# Nanobody variants against a bacterial Immunity protein 63 domain-containing protein

The target is a bacterial Immunity protein 63 domain-containing protein.

Target sequence: MARKIDAPIEFLPAIGRSPYDAEPHVEIRNGELFYVVVERGKEIRRDKAVDLDDLLYLIFKTITFDMACRYLIRLGTDSTDQRSIIFSKQEELLGILNEEWKLLVQVEHAEV

Starting nanobody, numbered sequentially along the chain: EVQLVESGGGLVQAGGSLRLSCVASGIYYHFGLIAWYRQPPGNERDWVATIFGNLSGYADSVKGRFTVSRDNAKNTLYLQMNSLEPEDTATYYCWDILAGIWGQGTLVTVSS

Modelled complex:
């Protein structure tokens, strides 16, 4: 999946650090799956995944967000609609991986 | 529950320097994708700089003079402004792009 969108390997959970110093990893507790983000030894986010597909969605949502933010900064645009650029790019990247994930994140973006 | 508070504004002579701070509060808030905007008197807000992790981007009008940085231990973003010009006079805001949260602003006045 990461190869389809040329995702940097350092964005994968439990492998490296994100560009903004977040440390994502996966936990299994009592048969339940969690996506956990730790920063400077402090847990800042914990999402329960209902199954493996949902866990992969949470993982790649974070990866594609990071990629979209990098895209925005490297684009160097003076656009006043920077959030729309990020959202559109993340949706595009998720859609390459899974069309249902694209639809899911589009709903989340519409709520912002 | 999340708030952004800017500080460090004031009156400065042309050619001078100021450093603005943006402090975030909240139990689970950590800086992700943050921008600095400015609103000159009687005008609309203009983009100044954006930071994501170790990456930053700048408006052409401030490149080489302004530097954005972050201190994760203090949950603080900085905008270092050098070689200030009267045209830099504005209220400066930090903005969490994804959450849509603006700070209250800090006034910078650059005199001739």
């Amino acid at each position: 999946m990461a190869r389809k969108i040329d995702a940097p390997i350092e964005f994968l959970p439990a492998i490296g650090r994100s560009p903004y110093d977040a440390e994502p990893h996966v936990e299994i507790r009592n048969g339940e799956l969690f996506y956990v983000v730790v920063e400077r030894g402090k847990e800042i986010r914990r999402d329960k995944a209902v199954d493996l597909d949902d866990l992969l969605y949470l993982i790649f949502k974070t990866i594609t967000f990071d990629m979209a933010c990098r895209y925005l900064i490297r684009l160097g645009t003076d656009s006043t609609d920077q959030r729309s650029i990020i959202f559109s790019k993340q949706e595009e990247l998720l859609g390459i991986l899974n069309e249902e994930w694209k639809l899911l994140v589009q709903v989340e973006h519409a709520e912002v | 529950e999340v708030q952004l508070v800017e500080s460090g504004g004031g009156l400065v002579q042309a050619g001078g320097s100021l450093r603005l701070s943006c402090v975030a509060s909240g139990i689970y808030y950590h800086f992700g994708l943050i921008a600095w905007y400015r609103q000159p008197p009687g005008n609309e807000r203009d983009w100044v700089a954006t930071i994501f992790g170790n990456l930053s981007g700048y408006a052409d009008s401030v490149k080489g003079r302004f530097t954005v940085s972050r201190d994760n231990a203090k949950n603080t973003l900085y905008l270092q402004m050098n070689s200030l010009e009267p045209e830099d006079t504005a209220t400066y805001y930090c903005w969490d792009i994804l959450a849509g949260i603006w700070g209250q602003g800090t006034l910078v006045t650059v005199s001739s």

All structures and binding effects described here are computed, and none has been measured in a laboratory.

## p.Gly100Gln

Replacing Gly100 in the binder's CDR3 with glutamine raises predicted affinity, and this variant becomes the reference, the best design so far and the base for further swaps. Glycine only grazes the target's Arg83, whereas glutamine rests against it, probably helping by adding surface without adding charge. Elsewhere, binder Thr50 gains contact with target Ile73, while binder Leu98 loses target Phe87.

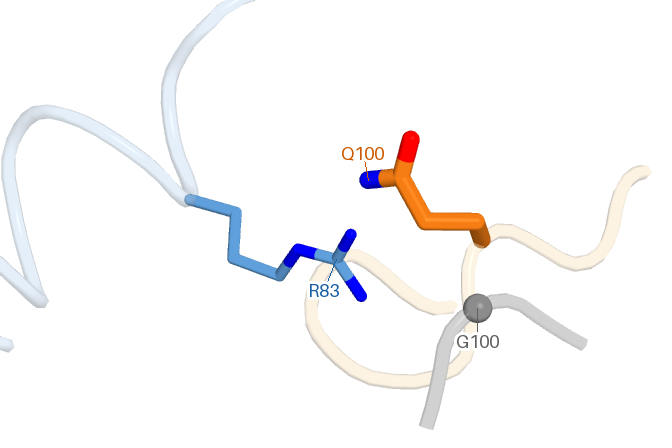
Close-up of p.Gly100Gln beside target Arg83, with the old side chain in gray, the new one in orange and target residues in blue. These views use one predicted model apiece and draw its polar contacts as dashes; the description keeps to bonds found in a majority of the models.

## p.Phe52Leu/p.Ile97Tyr

This variant ranks far worse and cannot be placed reliably on the target. In the reference, CDR2's Phe52 lies across the target's helical residues Asp66, Cys69, Arg70 and Ile73, and CDR3's Ile97 meets target Gln82 and Arg83. Losing the broad ring at one site or adding one at the other could be responsible.

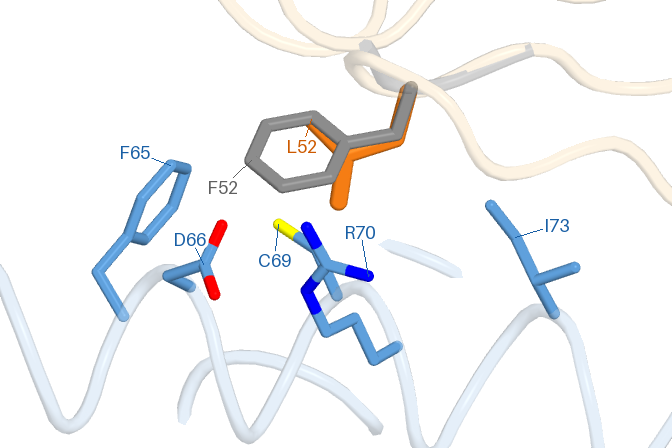
The p.Phe52Leu swap, laid onto the reference pose, with target Phe65, Asp66, Cys69, Arg70 and Ile73.

## p.Tyr28Phe/p.Ile97Lys

Predicted affinity falls steeply, and no dependable binding arrangement emerges. The CDR1 swap removes a hydroxyl from Tyr28, which touches target Lys42. The CDR3 swap puts a positive charge where Ile97 meets target Arg83. Repulsion there is a plausible cause, though neither swap is tested alone.

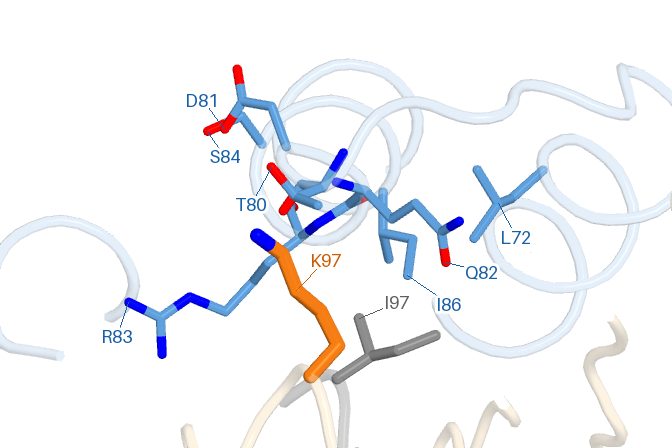
The p.Ile97Lys swap, overlaid on the reference pose, among target residues including Leu72, Gln82, Arg83 and Ile86.

## p.Asn54Gln/p.Ile97Leu

The pair ranks worse than the reference. CDR2 position 54 has no lasting target contact with either amide. Leu97 keeps the target's Gln82 and Arg83 and adds Ile86, but other contacts disappear: binder Leu33 with target Ile86, binder Trp47 with target Gly76, and the hydrogen bond from binder Tyr37 to target Gln82. Leucine's different branching may unsettle its neighbours, although a role for Gln54 remains possible.

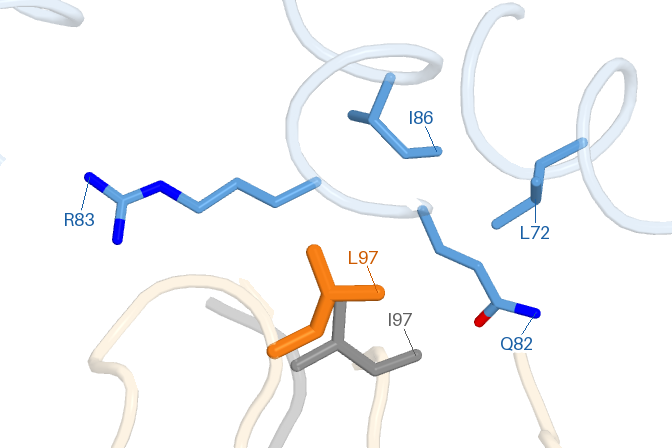
Binder p.Ile97Leu with target Leu72, Gln82, Arg83 and Ile86.

## p.Gly53Asn/p.Gly57Trp

With both CDR2 glycines replaced, the variant ranks far worse and its placement is uncertain. In the reference, Gly53 makes no sustained contact and Gly57 just brushes target Ile73. The swaps could restrict the backbone, and tryptophan may also need more room than is available.

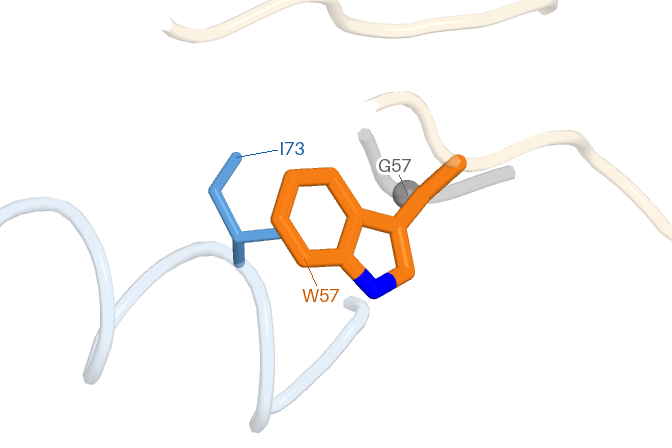
Binder p.Gly57Trp near target Ile73.

## p.Gly57Trp

On its own, p.Gly57Trp sharply lowers predicted affinity, again leaving no trustworthy model of the complex. It is therefore enough to account for the previous loss, while Asn53's effect stays unknown. The slight contact between Gly57 and target Ile73 probably marks a gap too narrow for an indole ring.

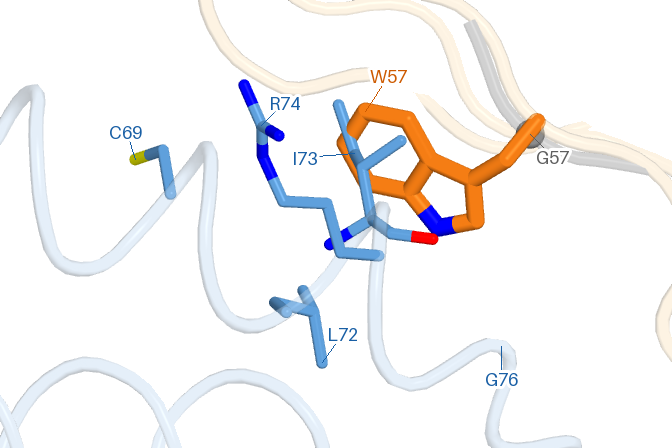
The p.Gly57Trp swap, superimposed on the reference pose, with target Cys69, Leu72, Ile73, Arg74 and Gly76.

## p.Tyr28His/p.Leu55Trp

The ranking is about the same, so the reference stays. His28 gives up the contact that Tyr28 makes with target Lys42. In CDR2, Leu55 leans on target Arg70 and Ile73, while tryptophan keeps only Arg70. Unless the swaps offset each other, neither lost contact seems essential.

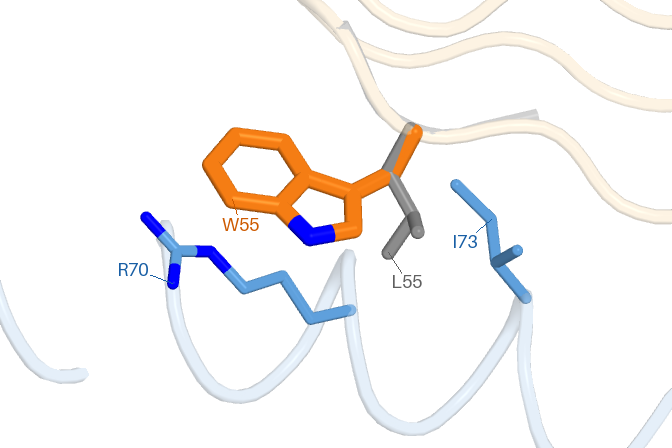
Binder p.Leu55Trp with target Arg70 and Ile73.

## p.Leu55Ile

Predicted affinity holds roughly steady with isoleucine at binder position 55, and leucine is retained. Both isomers sit against target Arg70 and Ile73. This site appears to accept hydrophobic bulk without much regard to branching.

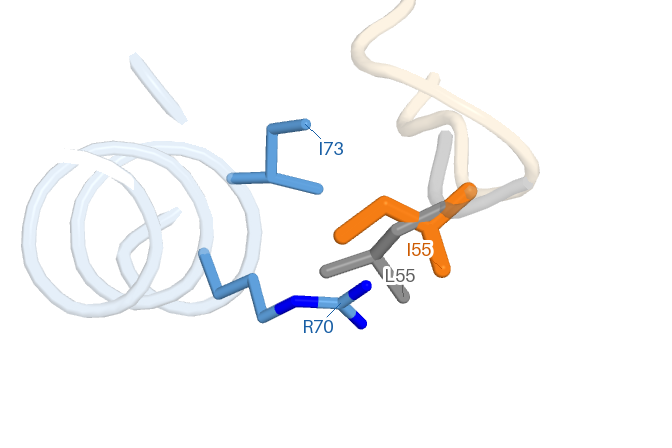
Binder p.Leu55Ile beside target Arg70 and Ile73.

## p.Gly57Ser

Serine at binder position 57 ranks better and gives a new reference. The glancing contact with target Ile73 becomes a firmer one, joined by a hydrogen bond to that residue's backbone. Read alongside the tryptophan result, this suggests room for a small side chain, especially one that can satisfy an exposed backbone group.

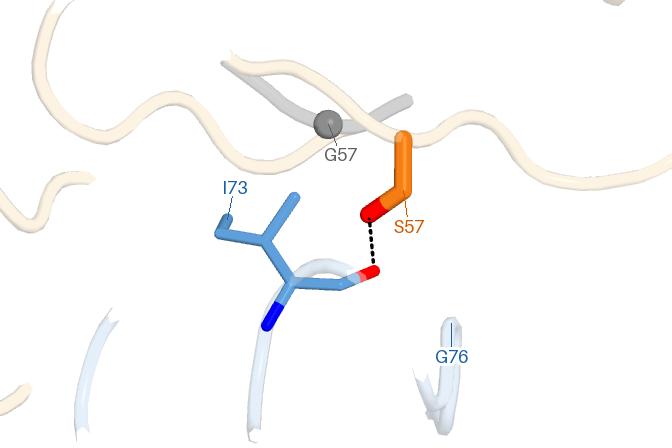
Binder p.Gly57Ser with target Ile73 and Gly76.

## p.Asn54Trp/p.Leu98Trp

Predicted affinity falls with these two tryptophans. Trp54 skims target Arg70, where asparagine has no regular partner. In CDR3, Trp98 preserves leucine's contact with target Phe65 and its backbone hydrogen bond to target Arg83, and also reaches target Phe87. These added contacts do not explain the decline, and it cannot be assigned to either swap.

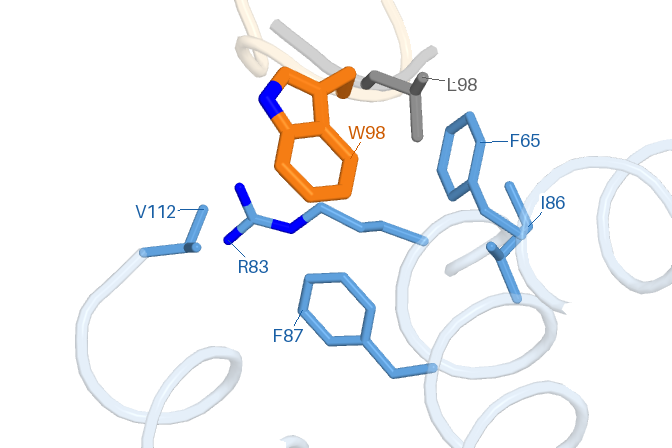
Binder p.Leu98Trp with target Phe65, Arg83, Ile86, Phe87 and Val112.

## p.Leu33Arg

Arginine at this CDR1 position ranks far worse, with no reliable fit to the target. The binder's Leu33 nestles against target Leu72 and Ile86, both hydrophobic. A long, charged side chain would probably crowd that patch and shed water without finding a compensating partner.

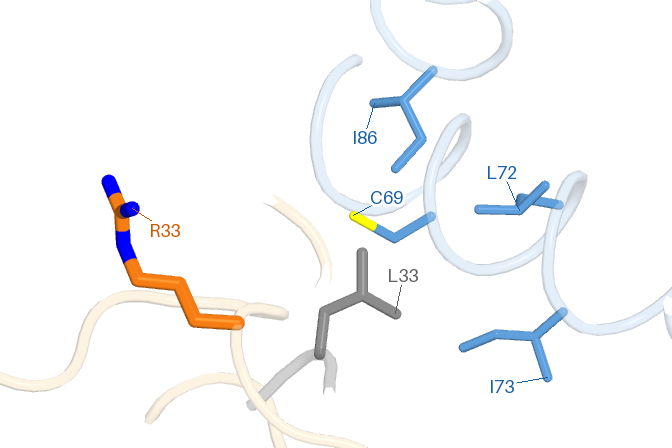
Binder p.Leu33Arg with target Cys69, Leu72, Ile73 and Ile86.

## p.Phe52Asn

Swapping the binder's Phe52 for asparagine causes a large fall in predicted affinity. Asparagine retains target Ile73 but loses Asp66, Cys69 and Arg70. Because this swap stands alone, it shows that position 52 matters, most likely because a broad ring covers helical surface that a short amide cannot.

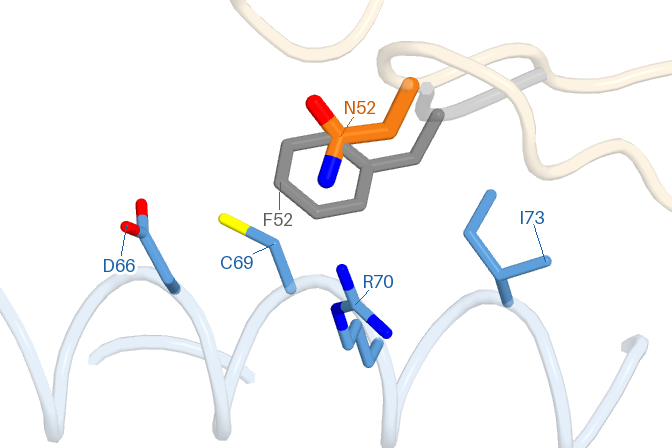
Binder p.Phe52Asn with target Asp66, Cys69, Arg70 and Ile73.

## p.Gln100Arg

This variant ranks worse, and the binder keeps Gln100. Arginine still lies against target Arg83, but now brings a positive charge close to another. Repulsion probably explains why neutral glutamine suits the site better.

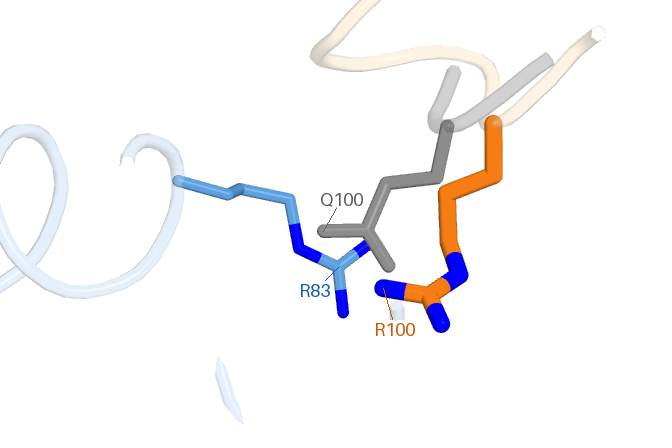
Binder p.Gln100Arg next to target Arg83.

## p.Phe52Tyr/p.Gly53Arg

Predicted affinity rises, and both CDR2 swaps enter the reference. Tyr52 keeps phenylalanine's contacts with target Asp66, Cys69, Arg70 and Ile73 and adds a hydrogen bond to Asp66. Where Gly53 has no stable contact, arginine forms a salt bridge with target Asp66, hydrogen bonds to Ser18 and rests on Tyr20, though it also approaches the positive Arg70. Both swaps offer the acidic Asp66 a suitable partner, so this variant cannot apportion the credit.

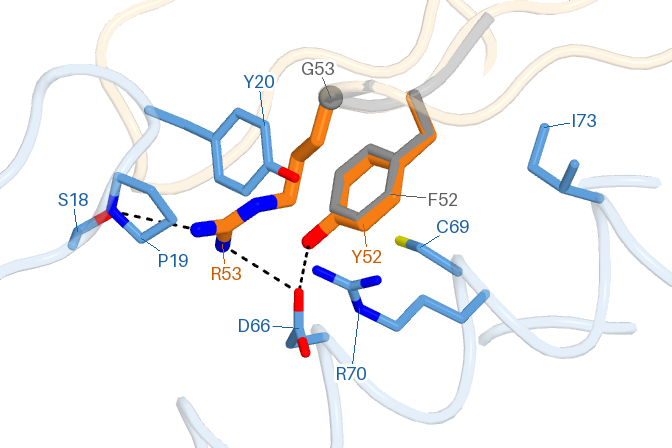
Binder p.Phe52Tyr/p.Gly53Arg with target residues including Ser18, Tyr20, Asp66, Cys69, Arg70 and Ile73.

## p.Tyr29Ala/p.Leu33Val

These CDR1 swaps together rank better and are carried forward. Position 29 makes no persistent target contact before or after. Val33 keeps target Ile86 and trades Leu72 for Cys69, while binder Thr50 gains a hydrogen bond to target Gln82. A smaller hydrophobic residue may let the surfaces settle together more comfortably, but Ala29 could also contribute through the loop's shape.

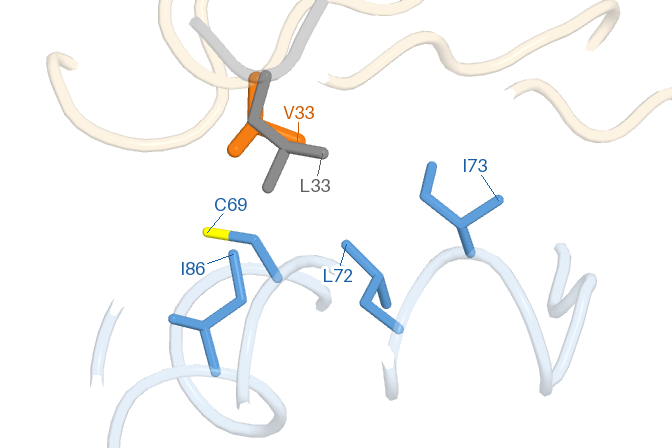
Binder p.Leu33Val with target Cys69, Leu72, Ile73 and Ile86.

## p.Tyr52His/p.Ser56Asp

A large drop in predicted affinity follows this CDR2 pair. His52 still hydrogen bonds to target Asp66 and touches Cys69 and Ile73, but no longer lies against Asp66 and Arg70. Position 56 only grazes target Ile73 with either residue. Binder Thr50 loses its hydrogen bond to target Gln82, and binder Arg53 is no longer near target Arg70. The Asp66 bond may be unable to make up for a smaller ring, though Asp56's charge could also be costly.

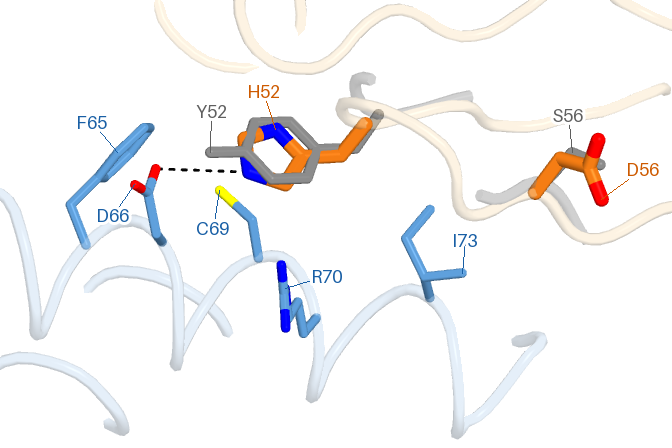
Binder p.Tyr52His/p.Ser56Asp with target Phe65, Asp66, Cys69, Arg70 and Ile73.

## p.Tyr52Val/p.Leu55Tyr

Against the reference, this variant ranks far worse. Val52 reaches only target Cys69 and Ile73, losing Arg70 and all contact with Asp66, while Tyr55 keeps leucine's partners, target Arg70 and Ile73. Binder Val33 also parts from target Ile86, and binder Arg53 from target Arg70. Position 55 has tolerated other swaps, so the missing ring at 52 is the likelier cause.

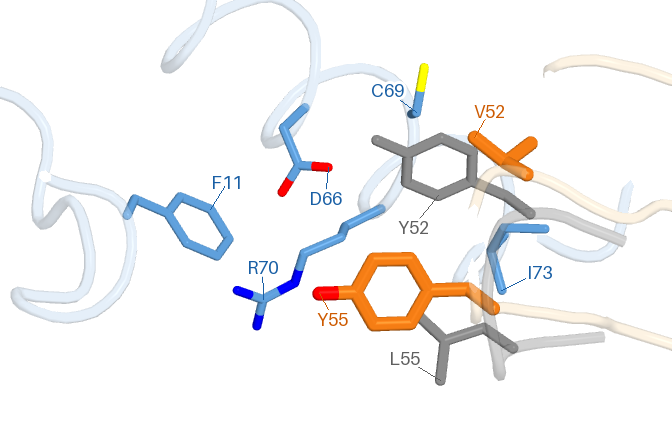
Binder p.Tyr52Val/p.Leu55Tyr with target Phe11, Asp66, Cys69, Arg70 and Ile73.

## p.Arg53Leu

Predicted affinity is essentially unchanged, and the reference keeps Arg53. In the current model, that arginine rests on target Tyr20, hydrogen bonds to its backbone and forms a salt bridge with target Asp66. Leucine merely brushes target Asp66 and Arg70. Arginine's attractions may be offset by desolvation and repulsion from Arg70. This hints that Tyr52 supplies much of the earlier joint gain, although tyrosine is never tested beside Gly53.

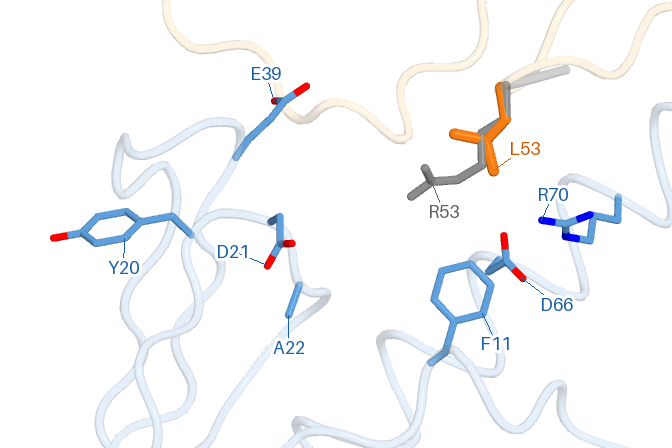
Binder p.Arg53Leu with target residues including Tyr20, Asp21, Glu39, Asp66 and Arg70.

## p.Tyr29Ala/p.Leu33Val/p.Phe52Tyr/p.Gly53Arg/p.Gly57Ser/p.Gly100Gln

The best design overall combines these swaps and ranks far better than the starting nanobody. Its modelled interface carries moderate confidence.

Final sequence: EVQLVESGGGLVQAGGSLRLSCVASGIYAHFGVIAWYRQPPGNERDWVATIYRNLSSYADSVKGRFTVSRDNAKNTLYLQMNSLEPEDTATYYCWDILAQIWGQGTLVTVSS

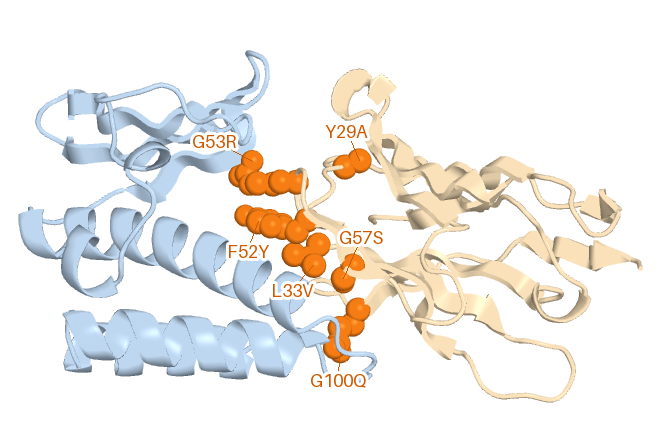
The whole final complex, with the target in pale blue, the binder in pale orange and the side chains that differ from the start as orange spheres.

## What the predictions favor against this target

The predictions favor broad coverage of the target's helical face at Asp66, Cys69, Arg70 and Ile73. Binder position 52 supplies it best with a six-membered aromatic ring, with tyrosine also bonding to Asp66. Every variant with a smaller residue there ranks far worse, although only asparagine is tested alone. Position 57 favors a small serine that reaches the backbone of target Ile73. Positions 53 and 55 are more permissive: arginine or leucine serves at 53, and leucine or isoleucine at 55.

Binder position 33 appears to need a compact hydrophobic residue against target Cys69 and Ile86. Around target Gln82 and Arg83, the favored binder residues are Ile97 and a neutral Gln100, with Leu98 bonding to Arg83 through its backbone and touching target Phe65. Each replacement of Ile97 ranks worse, but always alongside another swap.

Several unswapped binder residues complete the modelled interface, so their importance is untested. Tyr37 and Thr50 hydrogen bond to target Gln82, Trp47 covers the target loop from Gly76 to Asp78, and Asn72 touches target Arg40.

The predictions argue against arginine at binder position 33, tryptophan at 57, a smaller side chain at 52 and positive charge beside target Arg83. Extra contacts alone are a poor guide, since even a salt bridge can be removed here with little change in predicted affinity.